# Substitutions in a nanobody modelled against a Pseudomonadota hydroxylase

The target was a hydroxylase from Pseudomonadota, possibly a single domain of it, and the binder was a 113-residue nanobody.

Target sequence: MFYQPELFPMIPAVAHGWETILRELDELAQAAFIKWPETNIYDGNWTVFPLFKAEQRVEQNCLLCPETTRLLETVPGLVNAGFSSLAPGTYIGPHYGYTNEVLRCHIGLKPSENCAIRVGPDVRSWSAGSCLVFDDTTEHEAWNRGTKTRVVLLFDFKRDPSRTVTFPAEFHTY

Starting nanobody: DVQLVESGGGLVQPGGSLRLSCAASESIDSSDIMAWYRQGPGEQRELVAVIFGSGRTNYADSVKGRFTISRDNAKNMVYLLMSNLRPEDTAVYYCNRFNGGPWGQGTQVTVSS

The predicted pose of the binder on its target:
Amino acid sequence: MFYQPELFPMIPAVAHGWETILRELDELAQAAFIKWPETNIYDGNWTVFPLFKAEQRVEQNCLLCPETTRLLETVPGLVNAGFSSLAPGTYIGPHYGYTNEVLRCHIGLKPSENCAIRVGPDVRSWSAGSCLVFDDTTEHEAWNRGTKTRVVLLFDFKRDPSRTVTFPAEFHTY
Amino acid sequence: DVQLVESGGGLVQPGGSLRLSCAASESIDSSDIMAWYRQGPGEQRELVAVIFGSGRTNYADSVKGRFTISRDNAKNMVYLLMSNLRPEDTAVYYCNRFNGGPWGQGTQVTVSS
């Protein structure tokens, strides 16, 4: 199920900065991106430039993207964040996220045609500056059947910023 | 095998200045992100400064306002001007491409108080 982004006031606020975020993304080299760690759930080339991991800054990467980092630091309960890149032909098969205490947001930065995510029965696509918010413990899959690489700012945030959320070490999303 | 060679380190008093140099054996691609890192005794290597192909720079908070990174692509050089040095700046300093290949030997900077 997809949530209305307006239920989370910080999300439209971060999304208003999408052009600044895109400018920082555009200065990154492809070699700065790493493979998405869950290699068993996708075929093709899914890569990430991590900015936050398990509530901690990835300091070296944040230094390259200071304005994106500043925007992300306004998100209460931020857990994970980074640029998520799907090359043409990439398929992420049906799978489940780890905990429903965290929601996932995508902010569209570089859209592609024939590129979408399914969460349960619902299918959505990205456009520049658009927001998708969903519970990734619902079965979901994603694909890029277009000709261009799709990039979003991906971040996870707690439903309740005051709660401690525990992940098993071996099942961190990236 | 020689990629990047750091030089210019030394012993300096607190408040002093040093200029580090990094010589590349080949042309630095103008689009490469170049960086200075440092590793203090018993610490992990940390990024302290970056310079983009566009000339934009950024710095770790601990050195912001005191350090200046620059590059001269025509000479295949990257520099780190360090001012108002503090004992906590004591480290081996390395240059590299951001997420780049093998590390050089670095250059030791010691700030004695």
């Amino acid at each position: 199920m997809f949530y209305q982004p307006e239920l989370f006031p910080m999300i439209p606020a971060v999304a208003h900065g999408w052009e600044t975020i895109l400018r920082e993304l555009d200065e990154l080299a492809q070699a700065a991106f790493i493979k998405w760690p869950e290699t068993n759930i996708y075929d093709g080339n899914w890569t990430v430039f991590p900015l936050f991991k398990a509530e901690q800054r990835v300091e070296q990467n944040c230094l390259l993207c200071p304005e994106t980092t500043r925007l992300l630091e306004t998100v209460p309960g931020l857990v994970n964040a980074g640029f998520s890149s799907l090359a043409p032909g990439t398929y992420i098969g049906p799978h489940y996220g780890y905990t429903n205490e965290v929601l996932r947001c995508h902010i569209g930065l570089k859209p592609s045609e024939n590129c979408a995510i399914r969460v349960g029965p619902d299918v959505r696509s990205w456009s520049a500056g658009s927001c998708l918010v969903f519970d990734d413990t619902t079965e979901h899959e994603a694909w890029n059947r277009g000709t261009k690489t799709r990039v979003v700012l991906l971040f996870d945030f707690k439903r309740d910023p005051s709660r401690t959320v525990t992940f098993p070490a071996e099942f961190h999303t990236y | 095998d020689v990629q990047l060679v750091e030089s210019g380190g030394g012993l300096v008093q607190p408040g002093g200045s040093l200029r580090l140099s990094c010589a590349a054996s080949e042309s630095i691609d103008s689009s490469d992100i170049m960086a200075w890192y440092r590793q203090g005794p018993g610490e992990q290597r940390e990024l302290v400064a970056v310079i983009f192909g566009s000339g934009r720079t950024n710095y770790a908070d601990s050195v912001k306002g005191r350090f200046t990174i620059s590059r001269d692509n025509a000479k295949n050089m990257v520099y780190l001007l360090m001012s108002n040095l503090r004992p906590e700046d004591t480290a081996v300093y390395y240059c590299n491409r951001f997420n780049g290949g093998p590390w050089g030997q670095g250059t030791q900077v010691t700030v004695s108080s």

All structures and effects were computed, and none was measured by experiment. Numbering runs sequentially along each chain, without an antibody scheme.

The starting design sat mainly against the target's helical residues E27, A32, Q60, N61, L63, L64 and P66. In CDR2, V50 and F52 covered target L64, while S54 hydrogen-bonded to target E27. Binder R56 formed a salt bridge with E27 and a hydrogen bond to the L64 backbone, and N58 bonded to the L63 backbone. Framework L47 rested on target Q60 and L63, and F98 of CDR3 lay against A32, Q60, N61 and L64.

Each trial was built on and compared with the best design so far, called the template. Substitutions always refer to the binder.

## Trial 1: S54R and N99M

With S54R and N99M, predicted binding weakened sharply. No reliable pose emerged, and the template stayed. Arginine may have been too long to replace the serine's hydrogen bond to target E27, while methionine removed an amide that had grazed A31, A32 and Q60.

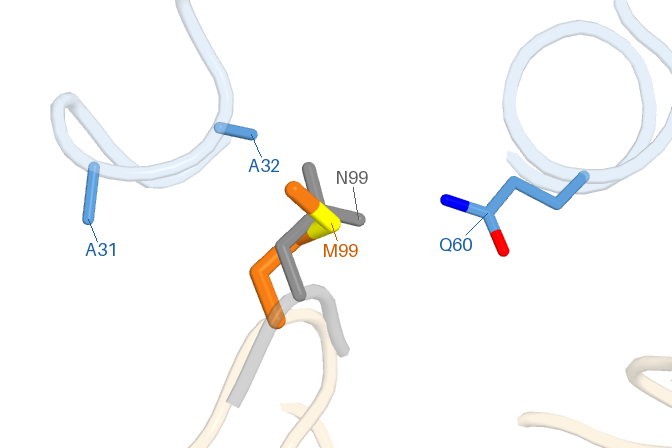
N99M near target A31, A32 and Q60, with the old side chain gray, the new one orange and target residues blue. Only one of the repeated predictions is pictured each time, with dashes for its possible hydrogen bonds; a bond that most other predictions lack is treated as absent in the text.

## Trial 2: S54T and N99S

Given S54T and N99S, the model expected diminished binding. The variant could not be placed with confidence and was dropped. Threonine retained a hydroxyl that could serve target E27, and serine shortened a marginal CDR3 contact, so the contacts offered no clear explanation.

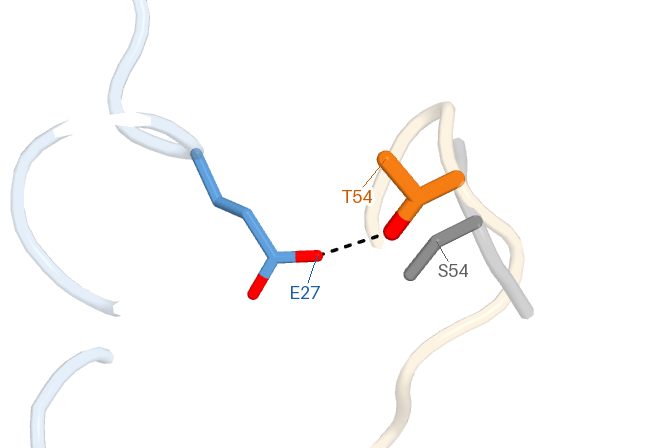
S54T beside target E27.

## Trial 3: F52G and S54G

F52G with S54G was classed as strongly affinity-reducing in the prediction. It gave no dependable pose and was discarded. The glycines removed a ring lying on target E27 and L64 and a hydroxyl bonded to E27, and probably loosened CDR2 as well.

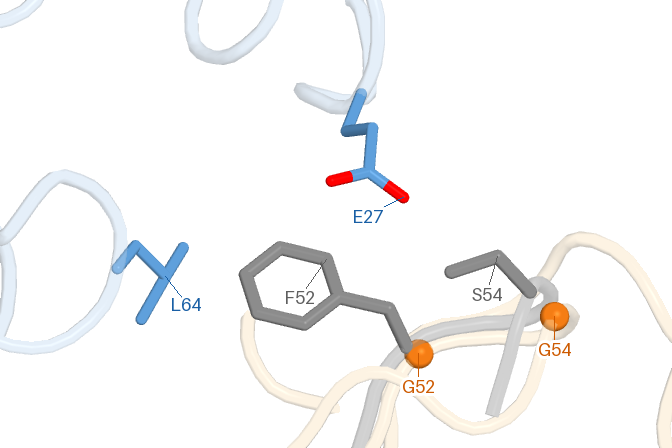
F52G and S54G, overlaid on the earlier pose, with target E27 and L64.

## Trial 4: F52H, Y59F and N99Q

For F52H, Y59F and N99Q, predicted binding was up. H52 kept the phenylalanine's contacts with target E27 and L64 and added a hydrogen bond to E27. Q99, one methylene longer than asparagine, reached target N61 with a hydrogen bond, while position 59 still only brushed L63. Binder R56 settled against E27 but lost its bond to the L64 backbone. The new polar contacts may have helped, though neither was tested alone. This variant became the template.

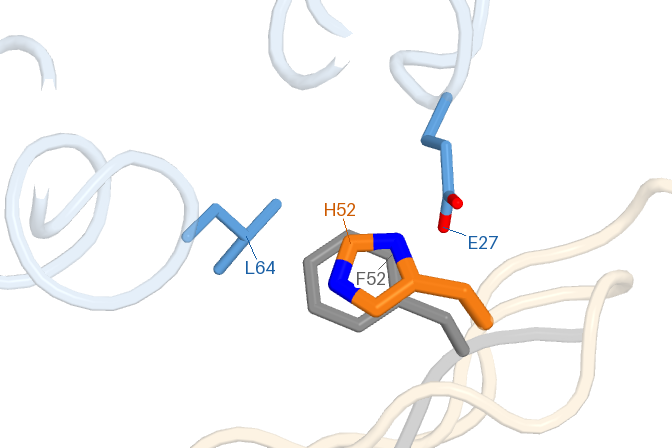
F52H beside target E27 and L64.

## Trial 5: I33F, V50G and F98P

Together, I33F, V50G and F98P were a loss for predicted binding. The nanobody adopted a different pose. Position 33, in CDR1, moved from target L28 to Y91, G93 and P94, and position 98 left A32, Q60 and L64 for P94 and E141. G50 made no lasting contact. Removing two hydrophobic side chains from L64 plausibly undermined the original site. The template was retained.

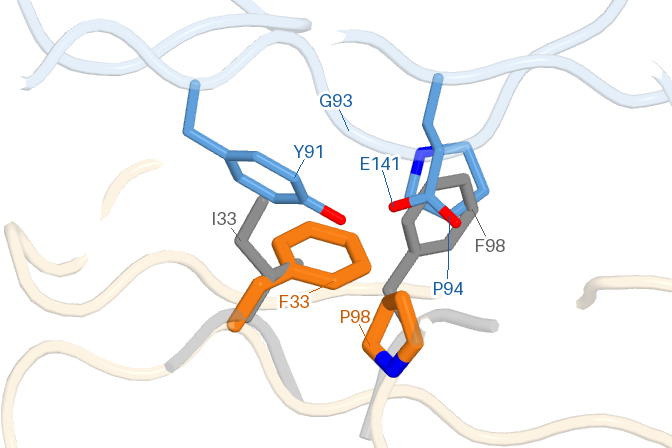
F98P and I33F near target Y91, G93, P94 and E141, with the old binder overlaid on the new pose.

## Trial 6: F59Y, F98Q and Q99N

With F59Y, F98Q and Q99N, modelled binding came out far weaker than for the template. The pose was uncertain, and the variant was set aside. Two substitutions restored starting residues, including the shorter amide that had not bonded to target N61. The third put a polar group where F98 had covered A32 and L64, probably a poor match for those nonpolar residues.

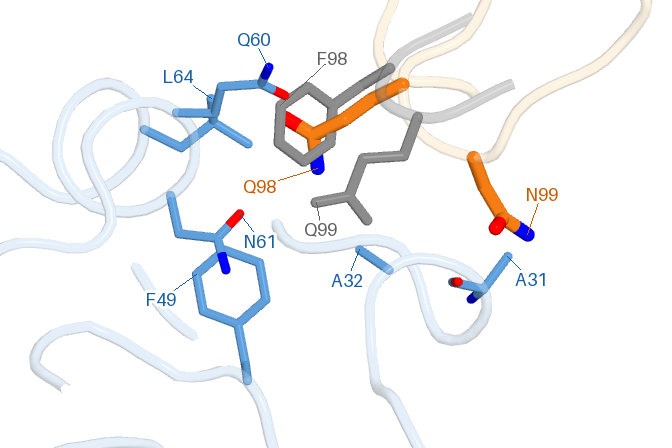
F98Q and Q99N, overlaid on the earlier pose, with target A31, A32, F49, Q60, N61 and L64.

## Trial 7: S54F and F98W

With S54F and F98W, predicted binding fell steeply. No convincing complex formed, so neither was kept. Phenylalanine could not supply the serine's hydrogen bond to target E27, and tryptophan may have crowded the space between A32, Q60 and L64.

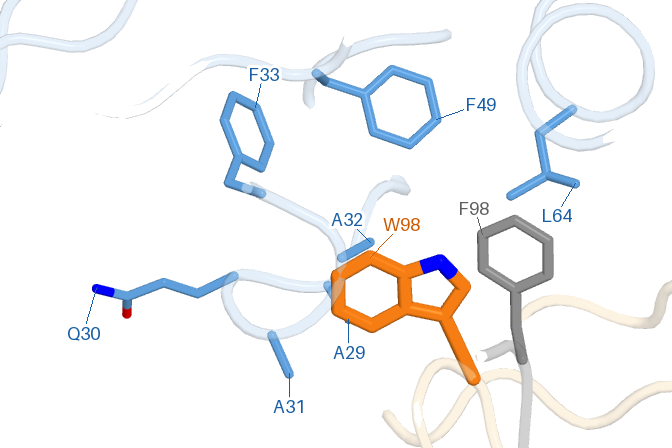
F98W, overlaid on the earlier pose, among target A29 to F33, F49 and L64.

## Trial 8: R56V and F59I

Given R56V and F59I, the model expected greatly diminished binding. The placement was unreliable and the template stood. Valine had neither the charge nor the reach for the salt bridge to target E27. That seemed the likelier cause, since F59 had hardly met L63.

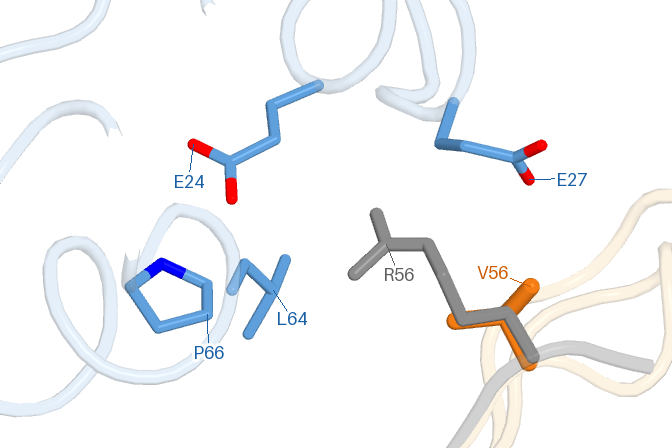
R56V with target E24, E27, L64 and P66.

## Trial 9: R56F, N58R and F59V

The combination of R56F, N58R and F59V was predicted to be strongly affinity-reducing. It lacked a trustworthy pose and was dropped. Phenylalanine could not form the salt bridge to target E27. Arginine at 58, where asparagine had rested on L63 and L64, apparently did not compensate, and position 59 had been peripheral.

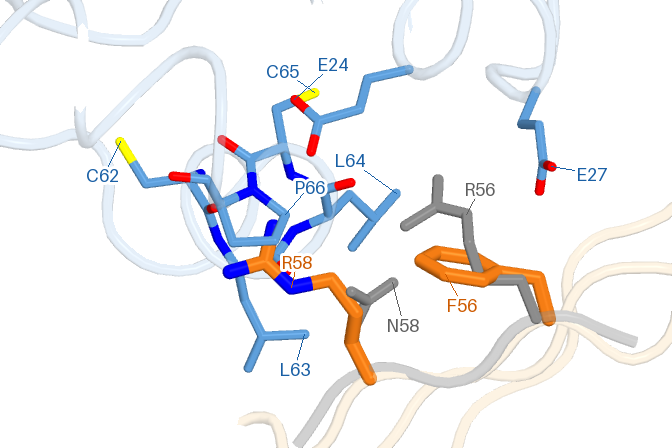
N58R and R56F, overlaid on the earlier pose, with target E24, E27 and C62 to P66.

## Trial 10: V50P, S54E and Q99Y

The computed call for V50P, S54E and Q99Y was that binding was far down. No pose was well supported, and the template stayed. Proline may have distorted the strand that met target L63 and L64, and glutamate risked repulsion from E27. Tyrosine replaced the amide bonded to N61.

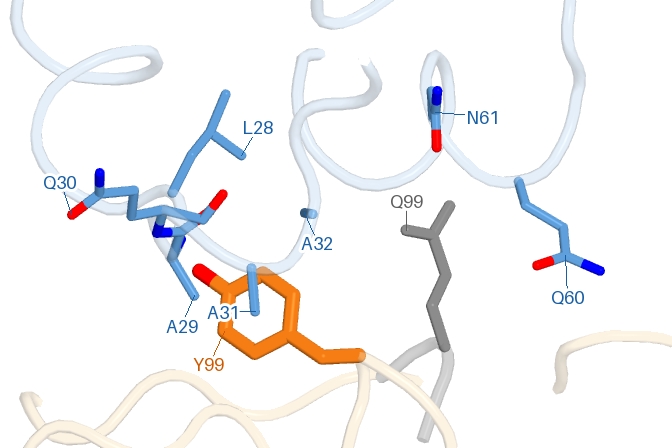
Q99Y, overlaid on the earlier pose, with target L28 to A32, Q60 and N61.

## Trial 11: F59Y and F98I

F59Y with F98I was a large loss for predicted binding. The variant found no secure placement and was discarded. Y59 had been compatible with the starting pose, so suspicion fell on F98I. Branched isoleucine probably could not cover target A32, Q60 and L64 as the flat ring had.

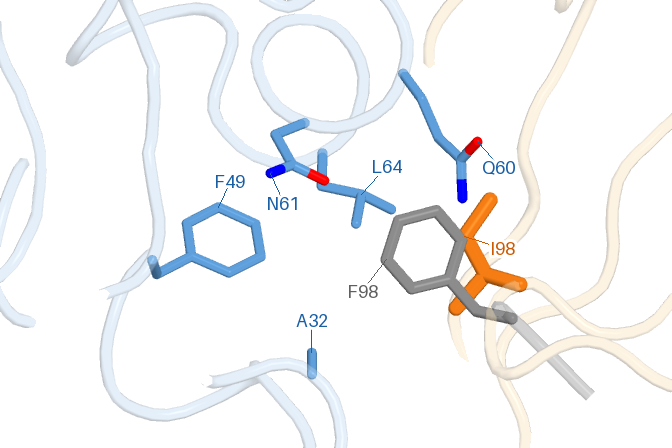
F98I among target A32, F49, Q60, N61 and L64.

## Trial 12: S54L and F98Y

With S54L and F98Y, expected binding came out much weaker than for the template. The pose was unresolved, and neither was kept. Leucine removed the hydroxyl directed at target E27, while tyrosine added one to the ring near A32 and L64. Either could have been responsible.

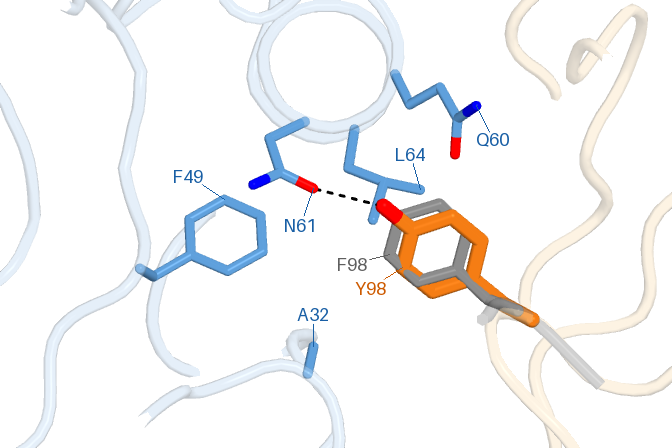
F98Y among target A32, F49, Q60, N61 and L64.

## Trial 13: R56K, F59Y and F98L

With R56K, F59Y and F98L, modelled binding weakened greatly. No credible pose was found, and the template remained. Lysine kept the charge facing target E27, and leucine kept a hydrophobe for L64, but both gave up a planar group, suggesting that shape mattered at one or both positions. F59Y restored a peripheral starting residue.

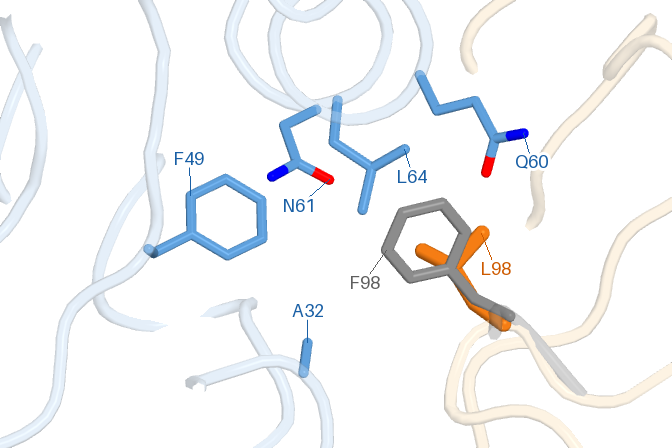
F98L, overlaid on the earlier pose, among target A32, F49, Q60, N61 and L64.

## Trial 14: I33S and Q99N

Given I33S and Q99N, the model expected much poorer binding. The complex was ill defined and the pair was dropped. Serine removed the hydrophobic side chain that had met target L28, and asparagine was probably too short to bond to N61.

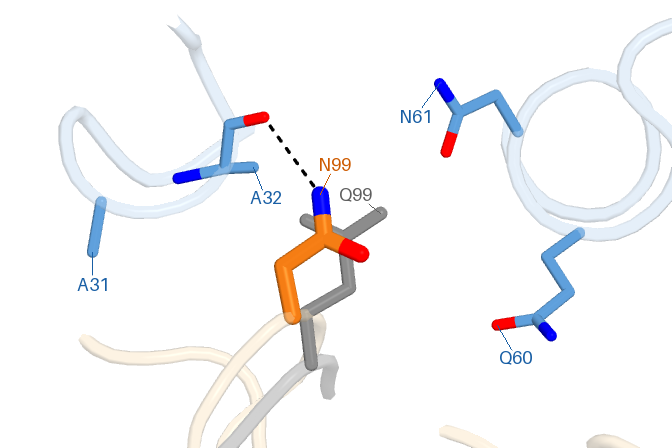
Q99N near target A31, A32, Q60 and N61.

## Trial 15: D29K and H52M

D29K with H52M was classed as affinity-enhancing in the prediction. M52 lay against target E27 and L64 without the histidine's hydrogen bond, so that bond was evidently dispensable. Binder R56 regained its bond to the L64 backbone but no longer packed against E27, and V50 lost touch with L63. Position 29, in CDR1, made no steady contact before or after. Flexible methionine may have fitted better, or the charge reversal may have suited this acidic patch from a distance. The variant became the template.

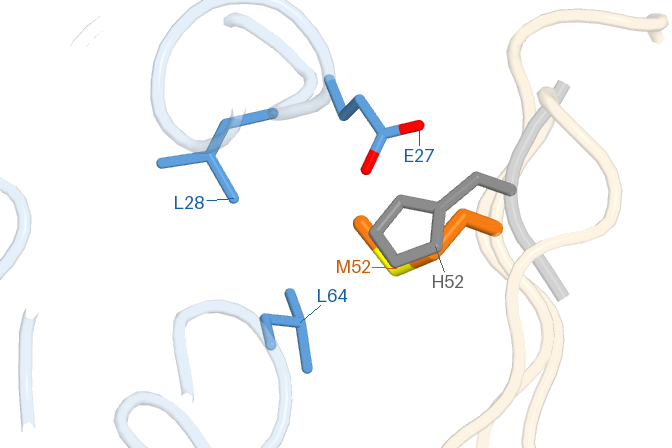
H52M with target E27, L28 and L64.

## Trial 16: R56E and N58L

For R56E and N58L, predicted binding was down sharply. No firm pose emerged, and the template was retained. Glutamate put a negative charge where arginine had paired with target E27, and leucine removed the amide at the L63 backbone contact.

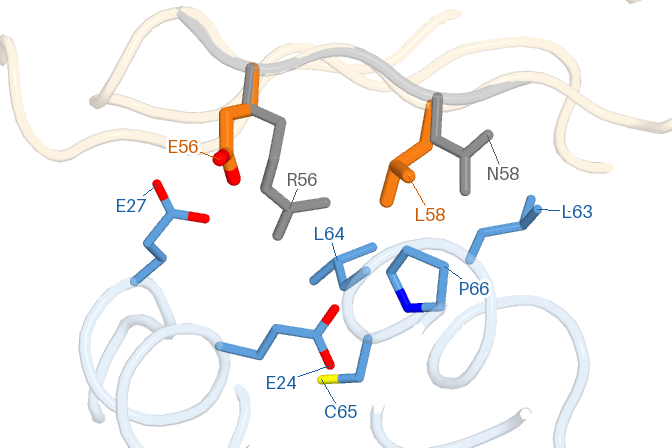
N58L and R56E, overlaid on the earlier pose, with target E24, E27 and L63 to P66.

## Trial 17: S54T and G101E

S54T with G101E was a gain for predicted binding. T54 kept the hydrogen bond to target E27 and also packed against it, presumably through its extra methyl group. Position 101, in CDR3, had no persistent contact as either residue, though an indirect effect remained possible. The loss in trial 2 may therefore have reflected N99S or the different template. Both substitutions were kept.

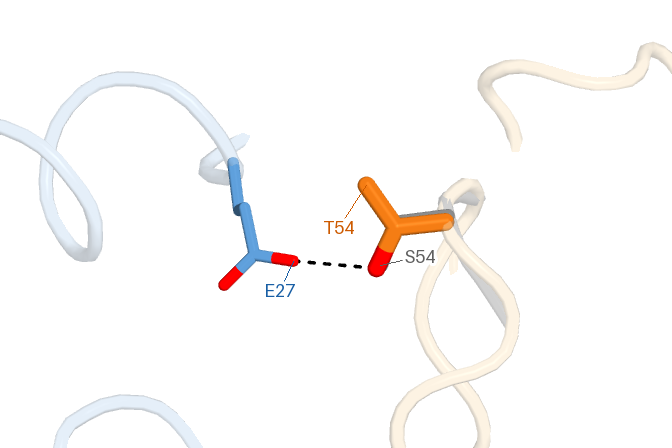
S54T against target E27.

## The final design and what the target wants

The best design came from trial 17 and carried D29K, F52M, S54T, Y59F, N99Q and G101E. Its predicted binding was far better than at the start, with a moderately confident interface.

Final nanobody: DVQLVESGGGLVQPGGSLRLSCAASESIKSSDIMAWYRQGPGEQRELVAVIMGTGRTNFADSVKGRFTISRDNAKNMVYLLMSNLRPEDTAVYYCNRFQGEPWGQGTQVTVSS

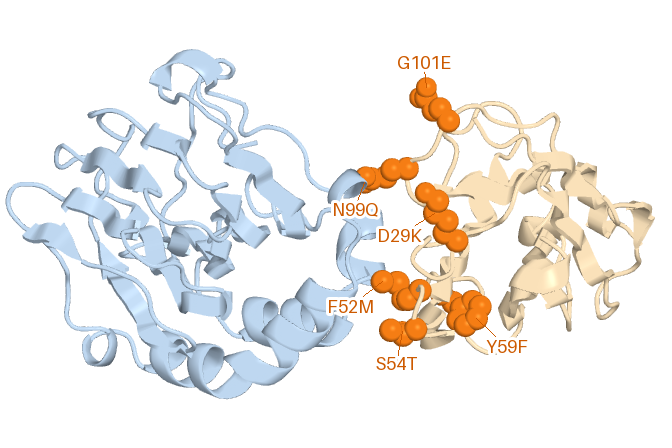
The whole final complex, with the target pale blue, the binder pale orange and side chains that differ from the start as orange spheres.

Because substitutions always came in groups, these preferences are inferences. Around target E27, the predictions favored arginine at binder position 56 for the salt bridge and a small hydroxyl residue at 54, with threonine in the best design. Around target L63 and L64, they favored hydrophobic cover from L47, V50 and M52, with N58 and R56 bonding to the backbone. In CDR3, they favored phenylalanine at 98 against target A32, Q60, N61 and L64, and glutamine at 99 to reach N61. Binder K29, F59 and E101 had no clear interface role.

The predictions argued against acidic residues facing E27, bulky residues at 54, and glycine or proline in the contacting part of CDR2. Every variant that replaced I33, R56 or F98 fared worse, even when the replacement was chemically similar.